Side-chain swaps in a nanobody against magnesium-dependent phosphatase-1

Our target was magnesium-dependent phosphatase-1 from Chitinophaga.

Target sequence: MEQVILLDIDGVMITAVSWRPVSLQGDEFYAFSPVAQQWLDWLMTQCNAHIILTSNHRSRYSNEAWLQLFRGRCPHVKSVQVMDDYLPPKKGMTRLQELNEWVRLHGDRHRYVIIDDDSSLLSLTEKARPRWVRTMPIMGLDQVAAEKALAVLQAH

Starting nanobody, numbered sequentially along its chain: QVQLQESGGGLVQPGGSLRLSCAASGLTFSVAVASWYRQAPGKERELVATTGAITGATQYADSVKGRFTISRDNAKNTVSLQMNSLKPEDTAVYYCNLPTQEGGVLYNYWGQGTQVTVSS

Predicted complex (target, then binder):
């Protein structure tokens, strides 16, 4: 079964207390929270999940550049693709609308988890809501969120 | 000082069983994720099983599903691996691993390992 992590960056990999530019190996993107970076990498050691990037930053780089950026921070990341590859081109979609559409088109054929801090996701469909691991922006992806994400990926 | 001590390895015939145990001290075991890894000669260390502290979630390598069972006993600060229907390809050094978060940093603690040999 293919496993998918629908991953945000702001409020997940970047917290309020670590919001500043840091370049790793010349990629010029923001430093991830050390906690979030380490727990994402741990999660990648526990599963074979493909990352689908939902971030508002996702248009900044190609899929290959995103993969290099993630692997430079989290060596066990195996693949990254942007959300746009999975949806028809549309302008003005909210995060909730994008996620509901992805779930409608692809959710029944994957084991997936949504890692995101956006409070609008309380309105996810009944099918999708149990697959949402909500982060607090000041905490980001921590042990609690990583364990919950793994549990969701194990559920069918 | 964190210390992990594995025990329960040994020589067993194919189809046999072993129970590995890892005793932990010097950390708050009840909140630590616990895993077993193994490394056969000439191979990379691979995940065998994980048990979450908070969710109770378990993860198993495909090669051991249905044969191995991970469990934890927070009162005794131990994580165990029950290994049934053992095969020669299960021969490896088995390591206990407890990643833990302290002061905003994740530390990976490893035991010294216990040898499991499955041979007729």
């Amino acid at each position: 079964m293919e496993q998918v992590i629908l991953l945000d960056i702001d409020g997940v990999m970047i917290t309020a207390v670590s919001w500043r530019p840091v370049s790793l190996q010349g990629d010029e993107f923001y430093a991830f929270s050390p906690v979030a970076q380490q727990w994402l990498d741990w999660l990648m050691t526990q599963c074979n999940a493909h990352i689908i990037l939902t971030s508002n930053h996702r248009s900044r780089y190609s899929n290959e550049a995103w993969l290099q950026l993630f692997r430079g921070r989290c060596p066990h990341v195996k693949s990254v693709q942007v959300m746009d590859d999975y949806l028809p081109p549309k302008k003005g979609m909210t995060r909730l609308q994008e996620l509901n559409e992805w779930v409608r088109l692809h959710g029944d054929r994957h084991r997936y988890v949504i890692i995101d801090d956006d409070s609008s996701l309380l309105s996810l469909t009944e099918k999708a809501r149990p697959r949402w691991v909500r982060t607090m922006p000041i905490m980001g992806l921590d042990q609690v969120a990583a364990e919950k994400a793994l549990a969701v990926l194990q559920a069918h | 000082q964190v210390q992990l001590q594995e025990s329960g390895g040994g020589l067993v015939q194919p189809g046999g069983s072993l129970r590995l145990s890892c005793a932990a001290s010097g950390l708050t075991f009840s909140v630590a994720v616990a895993s077993w890894y193994r490394q056969a000669p000439g191979k990379e260390r691979e995940l065998v099983a994980t048990t979450g502290a908070i969710t109770g979630a378990t993860q198993y390598a495909d090669s051991v599903k249905g044969r191995f069972t991970i469990s934890r006993d927070n009162a005794k600060n131990t994580v165990s691996l029950q290994m049934n229907s053992l095969k020669p390809e299960d021969t490896a050094v088995y390591y206990c691993n407890l990643p833990t978060q302290e002061g905003g940093v994740l530390y990976n603690y490893w035991g010294q390992g216990t040898q499991v040999t499955v041979s007729s």

Every structure and binding effect here was computed rather than measured.

We begin with V33K in the binder's CDR1 loop and T55N in CDR2. Val33 lay against the target's Trp39, Trp42, Gln143 and Glu147, and Thr55 against its Glu147 and Lys148. Predicted binding with these swaps worsened, so the starting design remained the parent, meaning the best design so far. No reliable complex emerged, perhaps because a charged lysine suited the greasy tryptophan surface poorly.

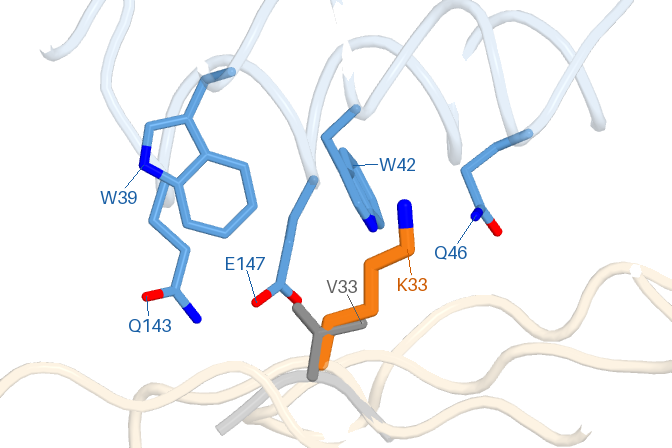
V33K laid onto the parent's pose near target Trp39, Trp42 and Glu147, with the old side chain gray, the new one orange and target residues blue. In every panel, a dashed line is a polar contact in that particular model; a bond that most other predictions lack is treated as absent in the text.

Next came G52M in CDR2 and L106M in CDR3. Gly52 only grazed target Glu147, while Leu106 rested on target Gln38 and Trp39. This variant was predicted to bind far more tightly, and it became the parent. Met52 reached the target's Glu147 and Leu150, Met106 kept leucine's partners, and binder Gln59 gained a hydrogen bond to target Gln46. Filling the space beside glycine plausibly helped, though we cannot separate the two swaps.

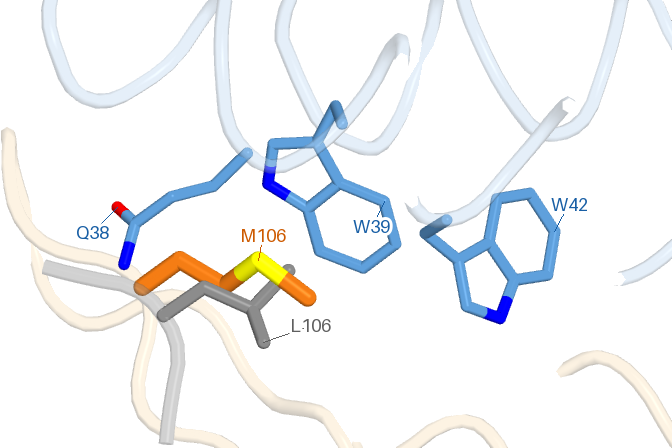
L106M beside target Gln38, Trp39 and Trp42.

Then we had T50M in CDR2 and G104Y in CDR3. Thr50 hydrogen-bonded to target Gln46, and Gly104 brushed target Val35. For this variant, the modelled interface bound worse. Met50 lay against the target's Trp42 and Gln46, and Tyr104 found its Met139. But threonine's hydrogen bond disappeared, as did those from binder Tyr37 to target Thr45 and binder Gln59 to target Gln46. The added packing apparently could not repay those polar losses.

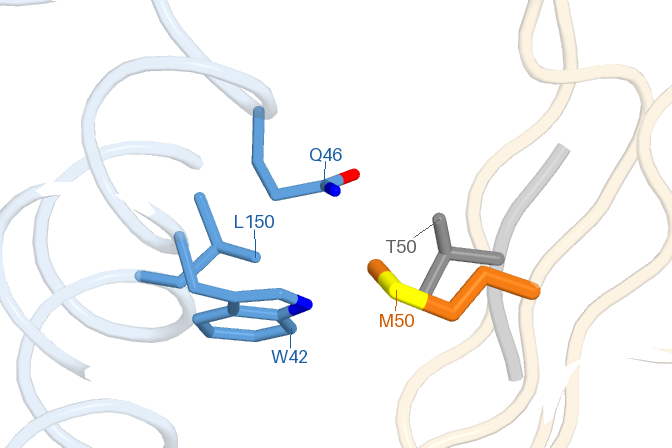
T50M beside target Trp42, Gln46 and Leu150.

Now consider S35D in CDR1 with P99L in CDR3. Ser35 hardly reached target Gln46, while Pro99 sat on target Trp42. With these swaps, the binder was predicted to rank far below the parent. Its placement was uncertain. Burying a charge could have been costly, as could losing a proline that stiffened the loop.

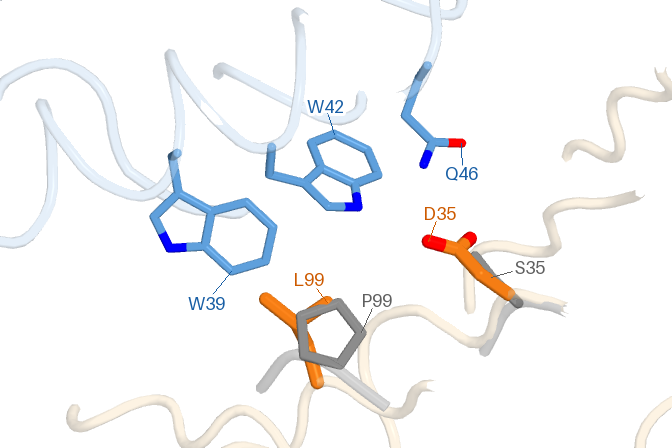
P99L and S35D on the parent's pose, near target Trp39, Trp42 and Gln46.

Another variant paired V33L with A53Y in CDR2. Val33 touched the target's Trp39, Trp42 and Glu147, and the backbone of binder Ala53 hydrogen-bonded to that glutamate. Per the model, binding moved sharply downward from the parent. There were no dependable contacts to inspect, but both side chains grew, so crowding was a reasonable suspect.

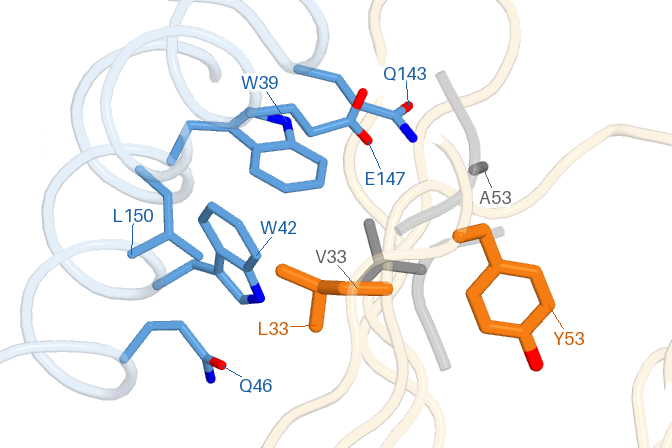
V33L and A53Y among target Trp39, Trp42, Glu147 and Leu150.

V33N then came with Q101T in CDR3. Val33 leaned on the target's tryptophans, while Gln101 hydrogen-bonded to its Trp39 and Gln143. Our model suggested that the pair greatly hindered recognition of the target. It offered no convincing complex. Asparagine may have been too polar for that aromatic patch, and threonine too short to replace glutamine.

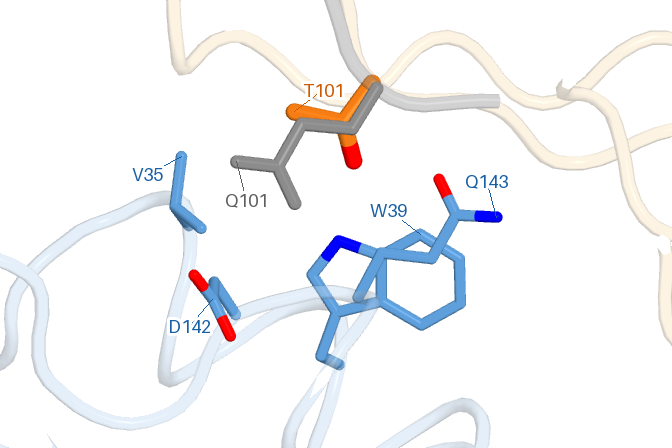
Q101T on the parent's pose, near target Trp39, Asp142 and Gln143.

Take V33I and T50L, which changed the binder's valine on target Trp39 and Trp42 and its threonine bonded to target Gln46. Computed binding worsened. Ile33 kept valine's partners, and Leu50 touched target Trp42 and Gln46. As with Met50, however, binder positions 37, 50 and 59 lost hydrogen bonds, and binder Leu47 left target Gln46. That repetition suggested that a bulky, greasy residue at 50 disturbed this polar corner.

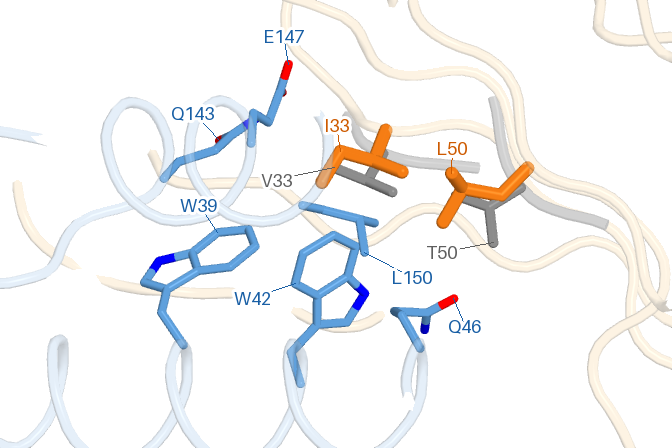
V33I and T50L beside target Trp39, Trp42, Gln46 and Glu147.

T55V and A57S both lay in CDR2. Thr55 rested on target Glu147 and Lys148, with a backbone hydrogen bond to the glutamate, and Ala57 had no steady partner. This variant was predicted to bind more tightly, and it became the parent. Val55 preserved threonine's contacts, Ser57 hydrogen-bonded to target Gln154, and binder Met52 reached target Ala151. A hydroxyl thus seemed dispensable at 55 and possibly useful at 57, though the credit was shared.

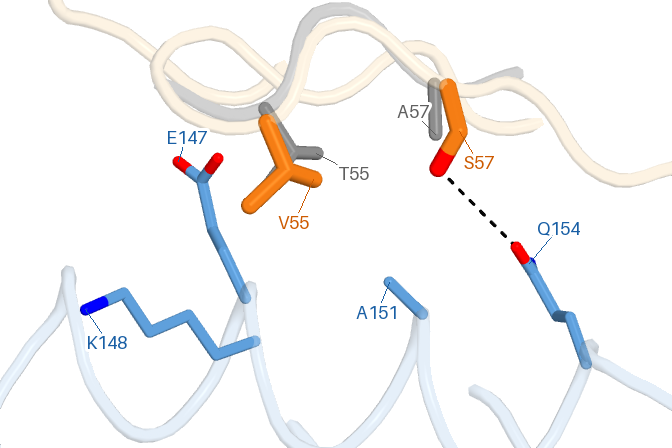
T55V and A57S beside target Glu147, Lys148, Ala151 and Gln154.

S35R and G104K replaced small binder residues that skimmed target Gln46 and Val35, respectively. For this variant, the predicted interface bound far worse. The binder could not be placed reliably. Long, charged side chains may have found neither room nor partners, since a light contact need not mean empty space.

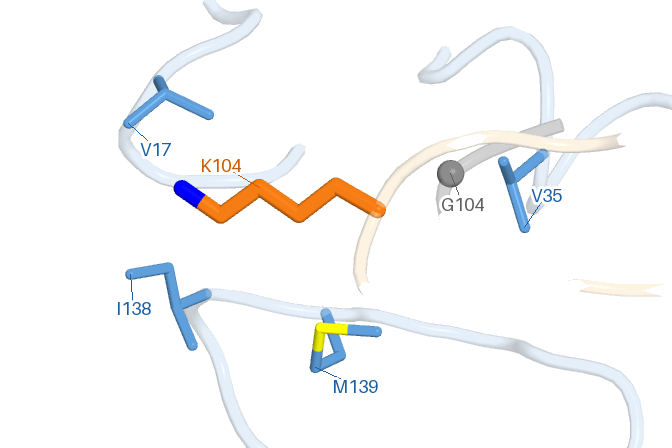
G104K near target Val17, Val35, Ile138 and Met139.

S35Y and G104N changed the same lightly touching serine and glycine. With these swaps, the binder was expected to rank far below the parent. Again no clear complex formed, this time without any added charge. Every replacement tried at 35 was larger than serine, which hinted at a size limit, although each came with another swap.

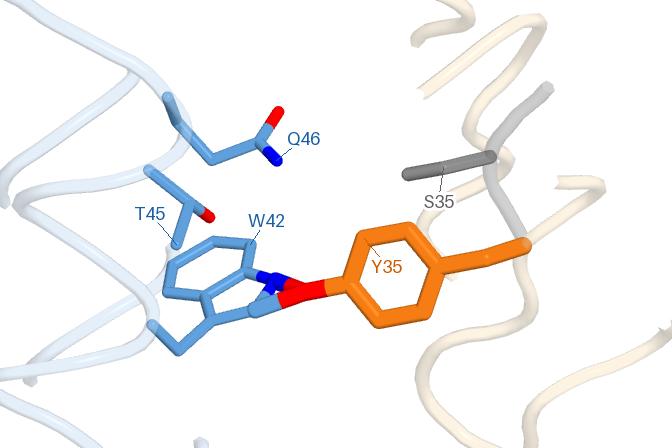
S35Y near target Trp42, Thr45 and Gln46.

That brings us to M52L and, in CDR3, T100L. Met52 lay on the target's Glu147, Leu150 and Ala151, while Thr100 only grazed its Trp39 and Gln143. Per the model, binding moved upward, and this variant became the parent. Leu52 traded target Ala151 for Trp42, so its branched shape may have fitted the hydrophobic patch better. Leu100 still made only glancing contact, which left any contribution from it unexplained.

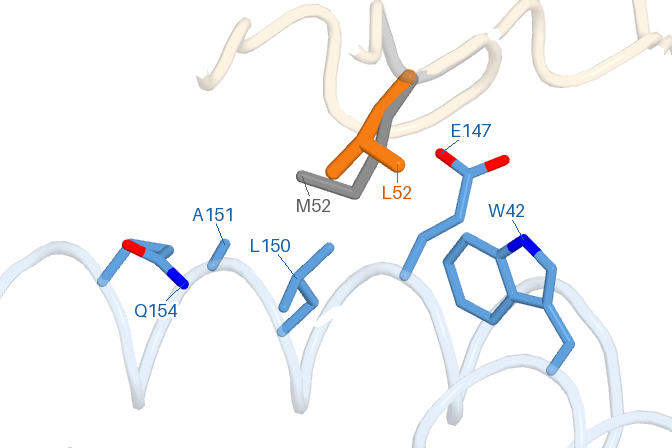
M52L among target Trp42, Glu147, Leu150 and Ala151.

V105Q and M106N were neighbours in CDR3. Val105 brushed target Val35. Met106 by now lay across the target's Gln38, Trp39 and Trp42, with a backbone hydrogen bond to that glutamine. Our model suggested that these swaps severely hindered recognition. No trustworthy arrangement emerged, and short, polar asparagine was probably a poor cover for the aromatic rings.

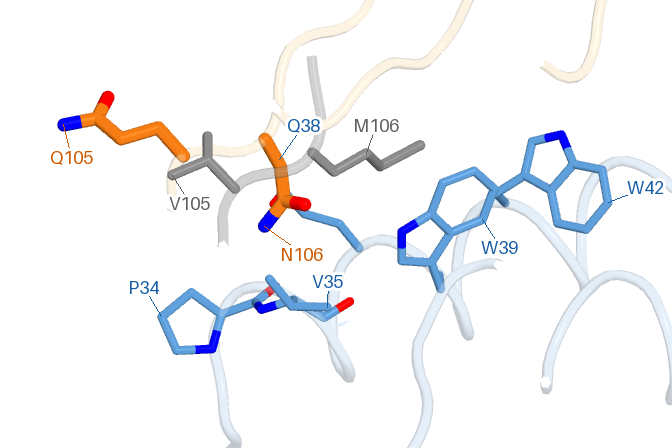
M106N and V105Q on the parent's pose, near target Val35, Gln38, Trp39 and Trp42.

Back in CDR2, we had L52D and A53V. Leu52 touched the target's Trp42, Glu147 and Leu150, and binder Ala53 held the glutamate through its backbone. Predicted binding worsened greatly. The contacts were unresolved, but aspartate would have brought negative charge to a greasy site beside another acid, and valine may have crowded the loop.

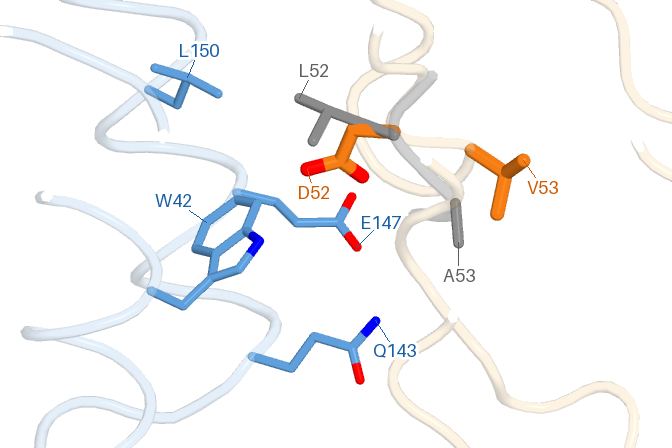
L52D and A53V on the parent's pose, near target Trp42, Glu147 and Leu150.

L52G and M106L altered two binder residues that both touched target Trp42. This variant was predicted to bind far more loosely. It had no well-defined position on the target. Both swaps restored starting residues, and glycine presumably reopened the gap beside target Leu150, although leucine at 106 may also have cost something.

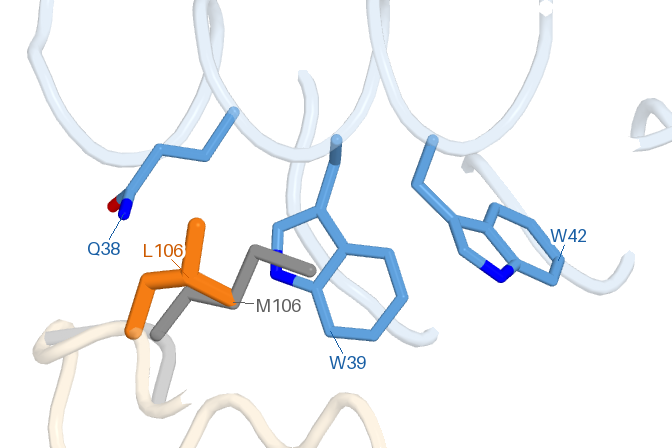
M106L from the variant with L52G, on the parent's pose near target Gln38, Trp39 and Trp42.

Next were L100I and M106T. Leu100 skimmed target Trp39 and Gln143, while Met106 covered target Gln38 and both tryptophans. For this variant, the computed interface bound far worse. Without a dependable complex, we can only infer that threonine lacked methionine's reach, or that branching close to the backbone strained CDR3.

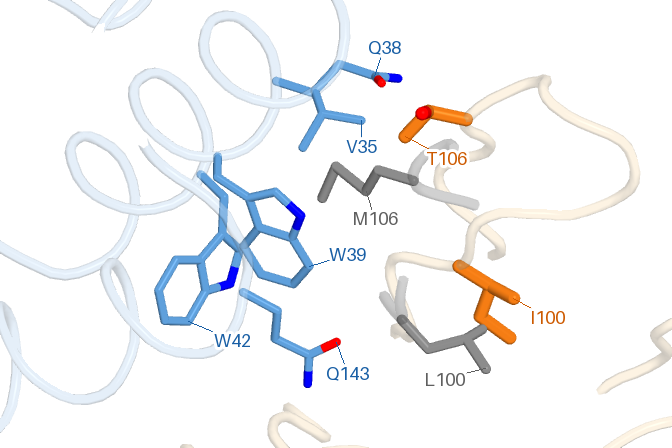
M106T and L100I on the parent's pose, near target Gln38, Trp39, Trp42 and Gln143.

Another variant joined V55T to M106L. Val55 sat against target Glu147 and Lys148, and Met106 against target Gln38, Trp39 and Trp42. With these swaps, the binder was predicted to rank far below the parent. Its placement was unclear, even though both residues had made contacts in the starting design. Flexible methionine may have suited the tryptophans better than leucine, but the contacts did not explain so large a drop.

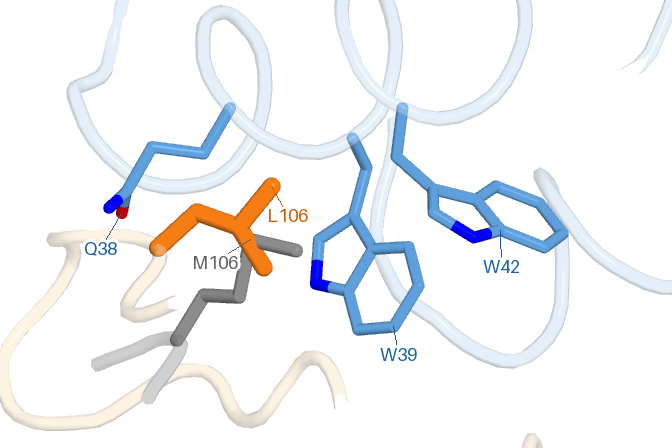
M106L from the variant with V55T, on the parent's pose near target Gln38, Trp39 and Trp42.

Then came S57D and L100A. In this parent, Ser57 merely brushed target Ala151, and Leu100 grazed target Trp39 and Gln143. Per the model, binding moved steeply downward. No reliable complex was found, and such faint contacts offered little explanation. Aspartate's charge may have been unwelcome, or leucine may have supported the shape of CDR3.

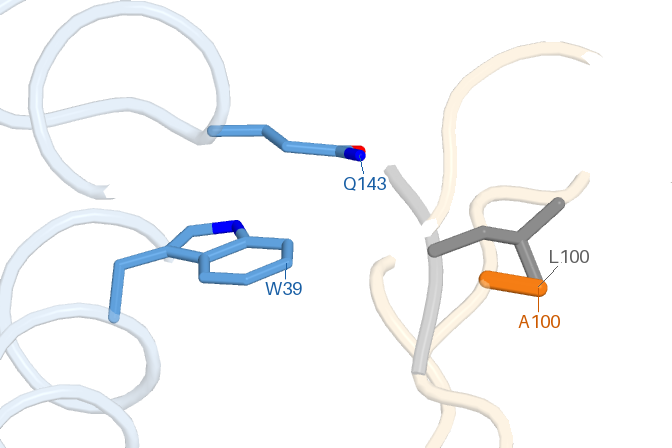
L100A on the parent's pose, near target Trp39 and Gln143.

The best design overall came from the M52L and T100L variant. It differed from the start by G52L, T55V, A57S, T100L and L106M, and it was predicted to bind far better, with a confidently modelled interface.

Final sequence: QVQLQESGGGLVQPGGSLRLSCAASGLTFSVAVASWYRQAPGKERELVATTLAIVGSTQYADSVKGRFTISRDNAKNTVSLQMNSLKPEDTAVYYCNLPLQEGGVMYNYWGQGTQVTVSS

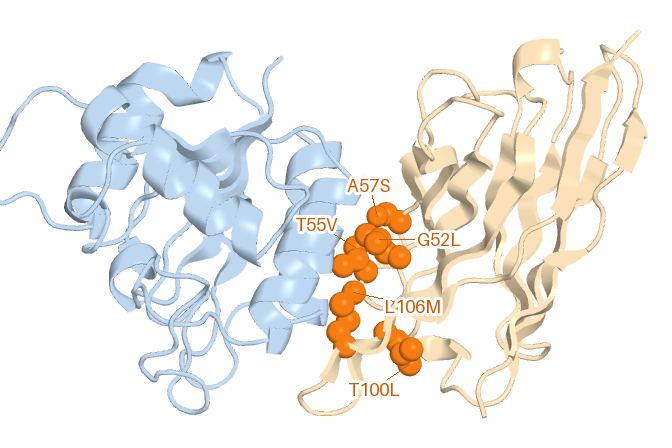
The final complex, with the target pale blue, the binder pale orange and the side chains that differ from the start as orange spheres.

So what did this target want? The predictions favored hydrophobic cover for its Trp39, Trp42 and Leu150, supplied by a compact valine at binder position 33, leucine at 52, proline at 99 and flexible methionine at 106. Around that patch they favored neutral hydrogen-bonding side chains, with binder Tyr37, Thr50 and Gln59 meeting target Gln46, and binder Gln101 meeting target Trp39 and Gln143. The backbone of binder residues 53 to 55 held target Glu147, with Ile54 and Val55 adding nonpolar contact.

Because swaps always came in pairs, the warnings are tentative. The predictions favored keeping binder positions 35, 53 and 104 small, avoiding greasy bulk at 50, and keeping charged or short polar side chains away from 33, 52 and 106. They also favored retaining the binder's Ser57 and Leu100, however lightly those touched the target.